Q: What chemical problem does this site on the DUF6626 family protein from Aurantimonas pose?

A: It combines a helix bearing greasy side chains and arginines with an extended, charged tail. A binder has to cover the hydrocarbon while satisfying nearby charges and exposed backbone. The structures here are computed, and every effect on binding is a model's judgment of the interface, not a measurement.

Q: The target sequence is: MKISDVYRELSSAEFARSQLEFSEIWLGRSKRYYSHLLAEGREPGIGTLIALEGRLRRQAGIAVQPEDRELLRRLGQRLRLHIETRGLIRAHRTRAGISTAESESLDRPRT

The starting minibinder is: MSLAKKIFREYRDRVKEKAEEFMKKKGMTGDYTIKAKSYLLMPNVIAVVLDFVDLDSEKPGGEVVDIAAVIVNRETNELEIVEDPDAKSQ

Folding the sequences together gives this model.
């Protein structure tokens, strides 16, 4: 999941009506933060994603329309998966010098 | 063999293809191999952490030069690659 996917879905549902609003309200950053990320081809750091998840959860809790609640909940779940996967990569990096019996080469098909 | 590993093997060729796309974007040319090291299994998703190993290294088994993950959505069969840019920037 890219941050632009989240912006597109929130914009389509009229929750984030501009890039400036997305930066400030949803990401908790300066108003040009998101446009700078796009220009640099970068993704937000983990702390910004955690803030976005918190905003999604809060908005899901107060949304009146069932479809808005489902959208916000689904985006929150996808974002949580992304955050946890990045955490798994970090945990794996700290163990990179440790050999494991579970490693499997993708170049050796097991039919 | 763990349940996660059995499920991963259903998607092995697709995961390899996605990982090779990542290698191209990163400019990883030469003699590389991709090793699946860790798995996260959730009801409709499997995530697999991959080591990208440069076999031109002087050490047996090569040298891990990058780490990324592939998320497989088992409902849609869509694959997504994930990296941790915060760790690289440090």
């Amino acid at each position: 999941m890219k941050i632009s996917d989240v912006y597109r879905e929130l914009s389509s549902a009229e929750f984030a009506r501009s890039q400036l609003e997305f930066s400030e309200i949803w990401l908790g950053r300066s108003k040009r933060y998101y446009s700078h990320l796009l220009a640099e081809g970068r993704e937000p750091g983990i702390g910004t994603l955690i803030a976005l998840e918190g905003r999604l959860r809060r908005q899901a809790g107060i949304a009146v329309q069932p479809e808005d609640r489902e959208l916000l909940r689904r985006l929150g779940q996808r974002l949580r998966l992304h955050i946890e996967t990045r955490g798994l990569i970090r945990a794996h990096r700290t163990r990179a010098g440790i050999s494991t019996a579970e490693s499997e080469s993708l170049d050796r098909p097991r039919t | 063999m763990s349940l996660a590993k059995k499920i991963f093997r259903e998607y092995r060729d697709r995961v390899k293809e996605k990982a090779e796309e990542f290698m191209k974007k990163k400019g990883m040319t030469g003699d590389y191999t991709i090793k699946a090291k860790s798995y996260l299994l959730m009801p409709n998703v499997i995530a697999v952490v991959l080591d990208f190993v440069d076999l031109d290294s002087e050490k047996p088994g090569g040298e891990v030069v990058d780490i990324a993950a592939v998320i497989v959505n088992r409902e849609t069969n869509e694959l997504e690659i994930v990296e941790d840019p915060d760790a690289k920037s440090q």

Is changing the binder's Lys37 to Ala and Ser89 to Asp bad news for binding?

A: No, predicted binding rises, and this becomes the working design. In strand 1, Ala37 keeps the lysine's contact with target His92 but drops Ser103. Loop residue 89, previously free, now grazes target Gly45. Both changes make the binder more negative, which may suit an arginine-rich site, but neither is isolated.

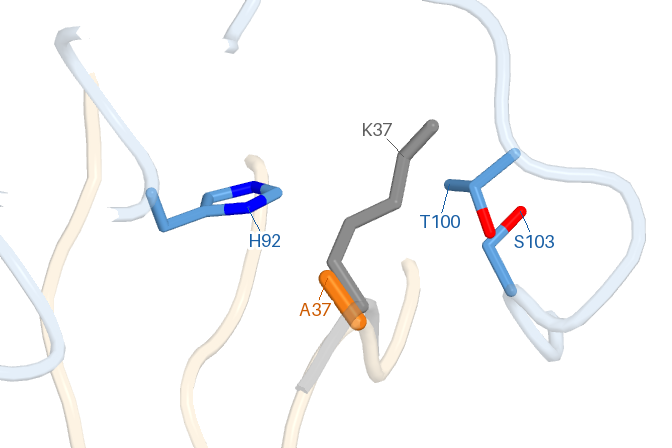
Lys37 to Ala near target His92, Thr100 and Ser103, with the old side chain gray, the new one orange and target residues blue. Dashes in these pictures mark polar contacts in a single prediction; the description keeps to bonds found in a majority of the models.

Q: With Ala36 to Leu and Ile67 to Leu, is the binder stronger or weaker?

A: Far weaker in prediction, with no reliable placement on the target. Ala36 pairs its backbone with target Glu104, and Ile67, in strand 3, lies against target Ile89, His92 and Arg93. Without a trustworthy structure, the cause stays open.

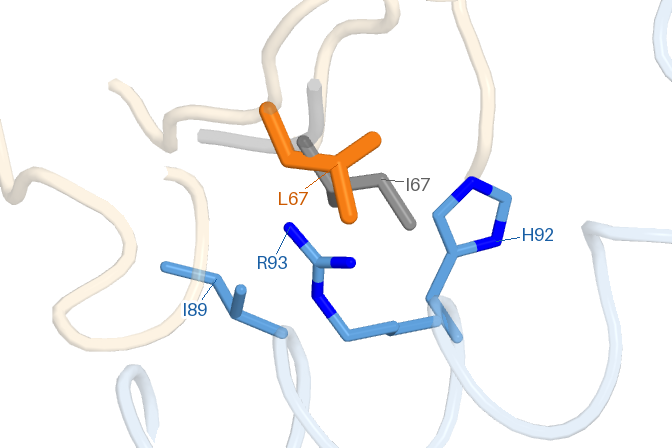
Ile67 to Leu, with target Ile89, His92 and Arg93.

Q: What does Asp51 to His do to affinity?

A: It raises predicted affinity and is carried forward. This strand 2 position hydrogen-bonds to target His92 either way, so that bond doesn't explain the gain. New contacts elsewhere may contribute, including a salt bridge from binder Asp13 to target Arg108.

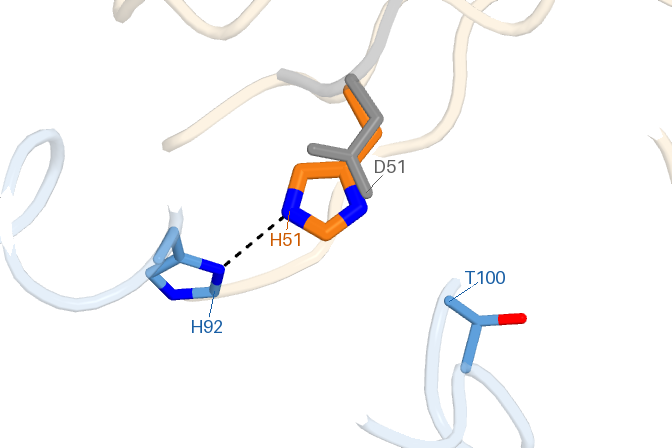
Asp51 to His, with target His92 and Thr100.

Q: Does combining Ala36 to Leu, Val49 to Ala and Ile67 to Gln hurt?

A: Yes, modelled binding suffers. Leu36 keeps the backbone pairing, but Ala49 in strand 2 loses target His92, Gln67 loses target Ile89 and His92, and the binder shifts. Less hydrocarbon against the helix is a plausible cause, though the changes can't be separated.

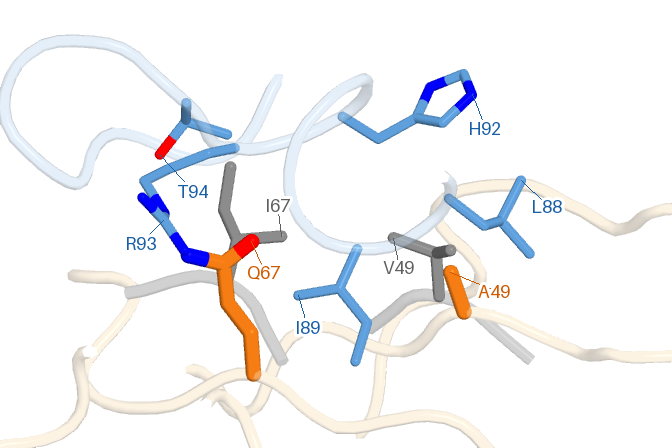
Ile67 to Gln and Val49 to Ala, with target Leu88, Ile89, His92 and Arg93.

Q: Is the Leu40 to Phe variant stronger or weaker than the working design?

A: Neither; it is predicted to bind about equally and isn't kept. This strand 1 side chain trades target Glu84 for Leu88, a greasier partner, while the binder's helix both gains and loses contacts with the tail.

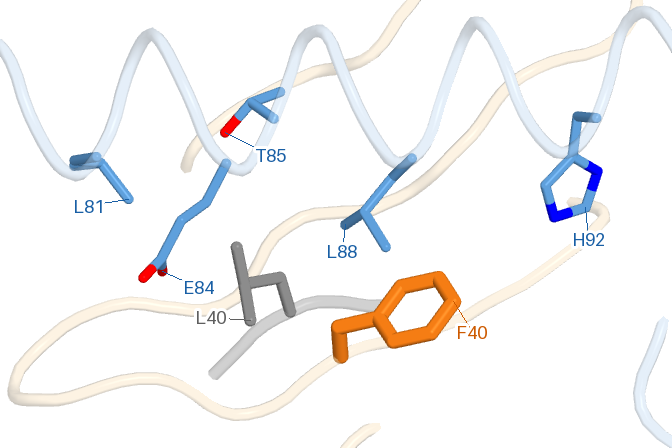
Leu40 to Phe, with target Glu84 and Leu88.

Q: How does Asp84 to Gln affect affinity?

A: It reduces computed affinity. The loop aspartate forms salt bridges with target Arg86 and Arg90. Neutral glutamine hydrogen-bonds to Arg86 and touches Arg93 but cannot pair charges, so the negative charge probably matters.

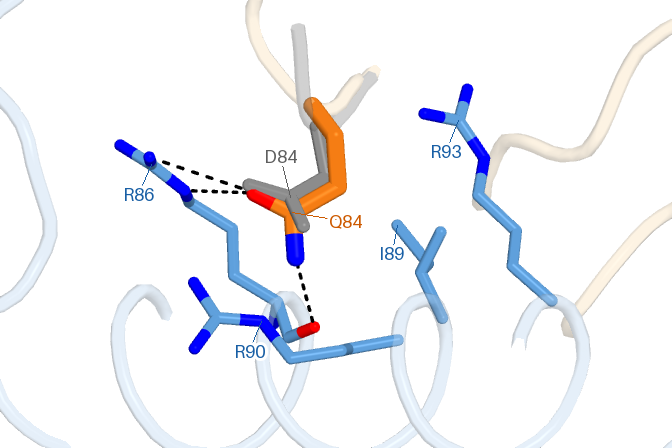
Asp84 to Gln, with target Arg86, Arg90 and Arg93.

Q: Are Arg12 to Lys, Ala37 to Lys and Ala68 to Gly together bad for binding?

A: Yes, predicted binding falls. In the binder's helix, Lys12 loses arginine's salt bridge to target Glu104 and its contact with Leu106. Positions 37 and 68 only skim the target before and after, although glycine could loosen strand 3. No single change can be blamed.

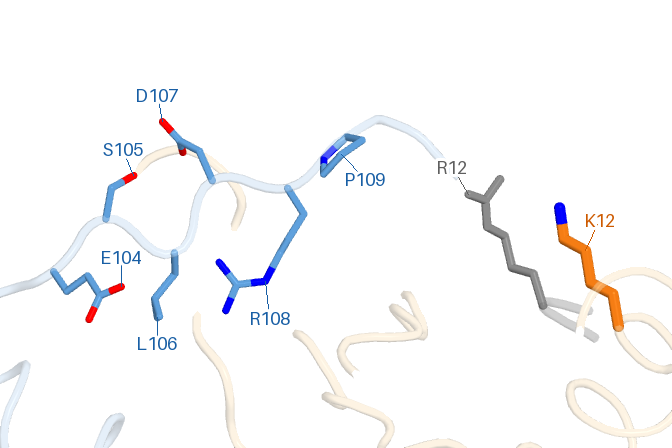
Arg12 to Lys, with target Glu104 and Leu106.

Q: Which describes Val49 to His, stronger or weaker?

A: Much weaker, by prediction, and the model cannot settle on a complex. Valine nestles against target Leu88 and His92, where a larger, polar ring probably doesn't fit.

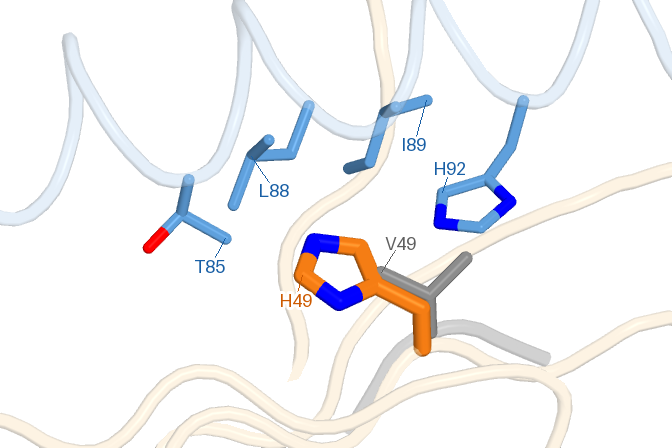
Val49 to His, with target Leu88 and His92.

Q: What happens to affinity with Ser38 to Pro?

A: Predicted affinity rises, and proline joins the working design. Serine touches target His92, whereas proline has no lasting partner. Nearby, binder Thr33 and Lys35 gain contacts with target Ser105, and Ala36 with Leu106. Proline's restricted backbone may shape strand 1 to suit the tail.

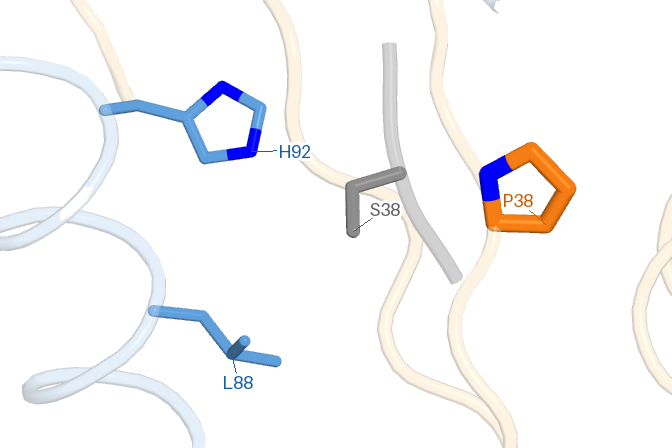
Ser38 to Pro, with target Leu88 and His92.

Q: Is binding harmed by Ile71 to Phe, Lys88 to Glu and Gln90 to Ser?

A: No, modelled binding improves, and all three are kept. In strand 3, Phe71 retains target Leu81 and exchanges Thr85 for Arg78. In the final loop, Glu88 newly brushes target Arg42, while position 90 still just reaches Arg29. Binder Asp84 gains a salt bridge to target Arg93, and Asp89 a hydrogen bond to Gly45's backbone. A broader side chain and more negative charge could both help.

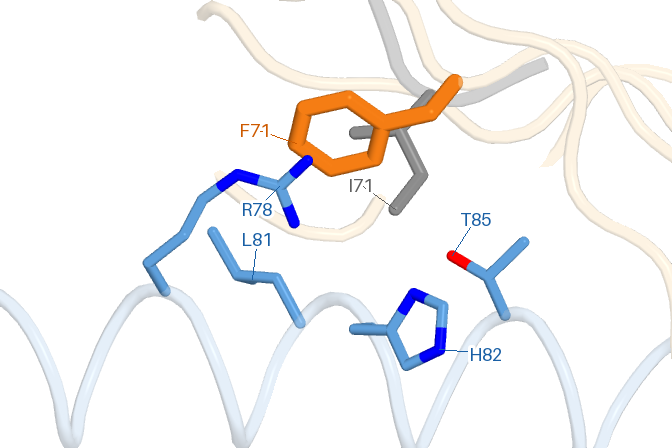
Ile71 to Phe, with target Arg78, Leu81 and Thr85.

Q: Do Leu41 to Phe and Leu50 to Phe give a stronger binder or a weaker one?

A: A weaker one, the model predicts. In strand 1, Phe41 extends from target Leu81 to Glu84, Thr85 and Leu88, and in strand 2, Phe50 meets Leu106 more fully. Binder Met42 loses target Gln77. The added contacts don't explain the decline, though crowding might.

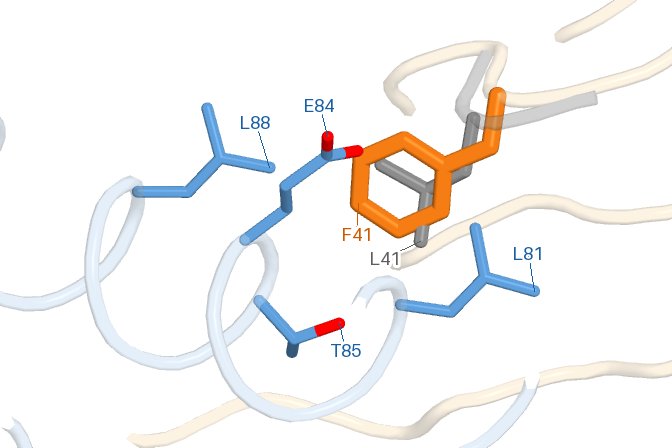
Leu41 to Phe, with target Leu81, Glu84, Thr85 and Leu88.

Q: What do Phe8 to Lys, Glu80 to Tyr and Glu83 to Tyr do to affinity?

A: They lower predicted affinity. Lys8, in the helix, abandons phenylalanine's contacts with target Glu104 and Leu106. Tyr80, in strand 4, keeps a hydrogen bond to target Met1 but loses the Arg78 salt bridge, and loop position 83 stays peripheral. The binder shifts, and its Arg9 and Arg12 release Glu104. Lost hydrocarbon and lost negative charge are both suspects.

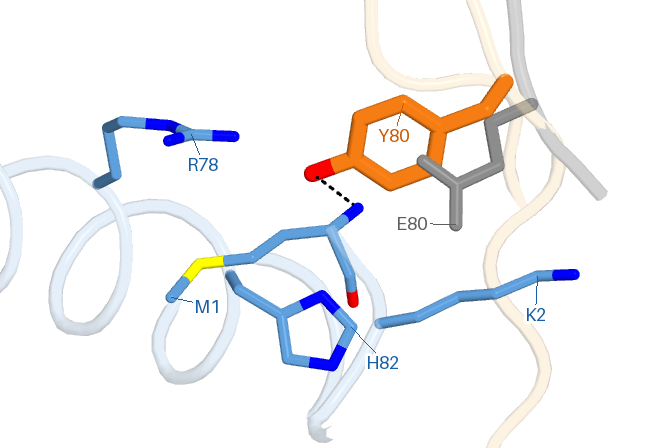
Glu80 to Tyr, with target Met1 and Arg78.

Q: Is Lys16 to Tyr with Leu41 to Val bad news?

A: Yes, computed binding drops sharply. Lys16, in the helix, lies along target Leu106 and Asp107 and hydrogen-bonds to the latter's backbone; tyrosine holds neither. The shorter Val41 hardly reaches target Leu81. The binder moves, perhaps because its hold on both tail and helix loosens.

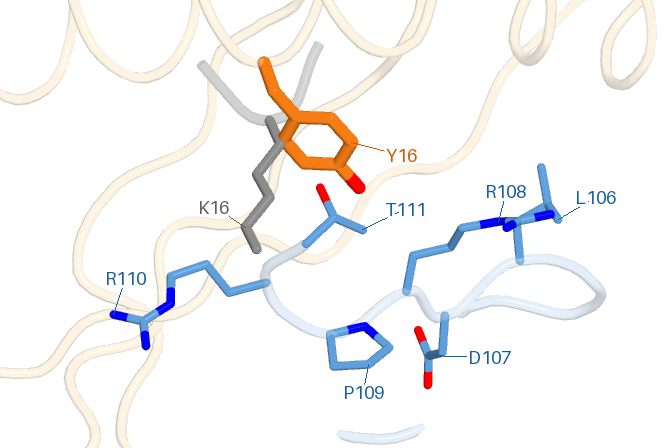
Lys16 to Tyr, with target Leu106 and Asp107.

Q: Stronger or weaker with Val82 to Ser and Pro85 to Trp?

A: Far weaker, as modelled. Val82, in strand 4, covers target Thr85 and Ile89, while serine only grazes His82 and Ile89. Trp85 finds target Glu43, and neighbouring binder Asp84 loses close contact with Arg86. Either lost hydrocarbon or a reshaped loop could be responsible.

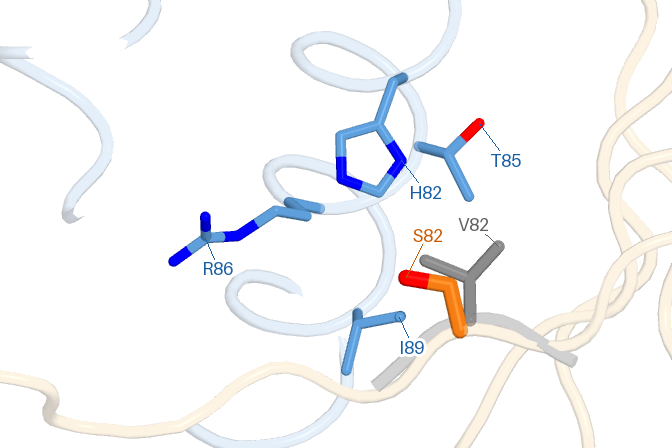
Val82 to Ser, with target His82, Thr85 and Ile89.

Q: What does Arg12 to Asn do to affinity?

A: It leaves predicted affinity about the same and isn't adopted. Asparagine gives up the salt bridge to target Glu104 and the hydrogen bond to Ser105's backbone, and only skims Leu106 and Arg110. Those bonds appear dispensable, which cautions against blaming their loss in the earlier Lys12 variant.

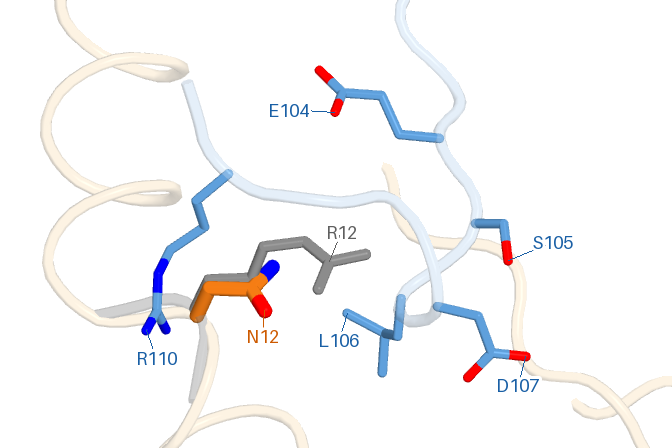
Arg12 to Asn, with target Glu104, Ser105, Leu106 and Arg110.

Q: Does Ala36 to Tyr hurt binding?

A: No, the prediction is roughly neutral, and alanine stays. Tyrosine loses the backbone pairing with target Glu104 and the contact with Leu106. The binder shifts, its Val64 and Ile67 meeting target Ile98 and its Asp86 meeting Thr100, which may compensate.

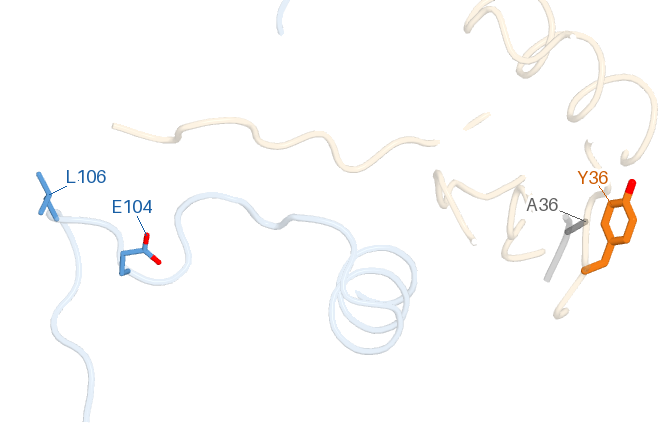
Ala36 to Tyr, with target Glu104 and Leu106.

Q: Which design is best overall?

A: The one carrying Lys37 to Ala, Ser38 to Pro, Asp51 to His, Ile71 to Phe, Lys88 to Glu, Ser89 to Asp and Gln90 to Ser. It is predicted to bind far better than the start, with a confidently modelled interface.

Its sequence is: MSLAKKIFREYRDRVKEKAEEFMKKKGMTGDYTIKAAPYLLMPNVIAVVLHFVDLDSEKPGGEVVDIAAVFVNRETNELEIVEDPDAEDS

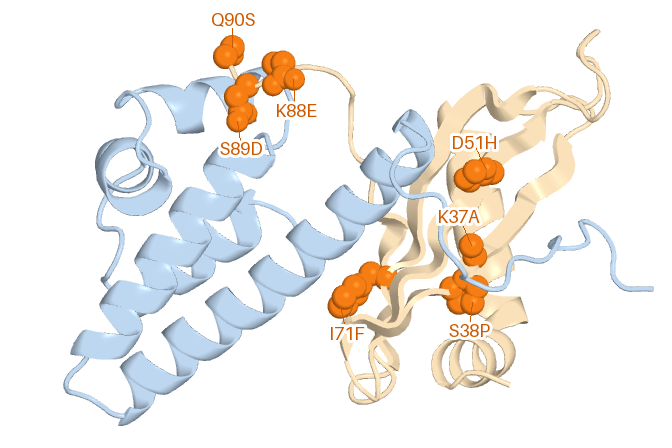
The final complex, with the target pale blue, the binder pale orange and side chains that differ from the start as orange spheres.

Q: What does this target want from a binder?

A: The predictions favor a hydrophobic sheet against the target helix spanning Leu81 to His92, supplied by binder Leu41, Val49, Ile67, Phe71 and Val82. Position 49 seems to need a compact, nonpolar side chain, and histidine is preferred to aspartate at 51. Acidic residues should face the target's arginines, with the clearest evidence for binder Asp84.

Along the tail, binder Ile34 and Ala36 pair backbones with the target, Phe8 and Lys16 flank target Leu106, and proline is favored at binder position 38. Binder positions 12, 36 and 40 each tolerate a quite different side chain.

The predictions argue against neutralizing Asp84 or putting histidine at 49. Less certainly, since those changes come in groups, they discourage shrinking the sheet's hydrophobic residues or making them polar, and adding bulk at 41 and 50 together.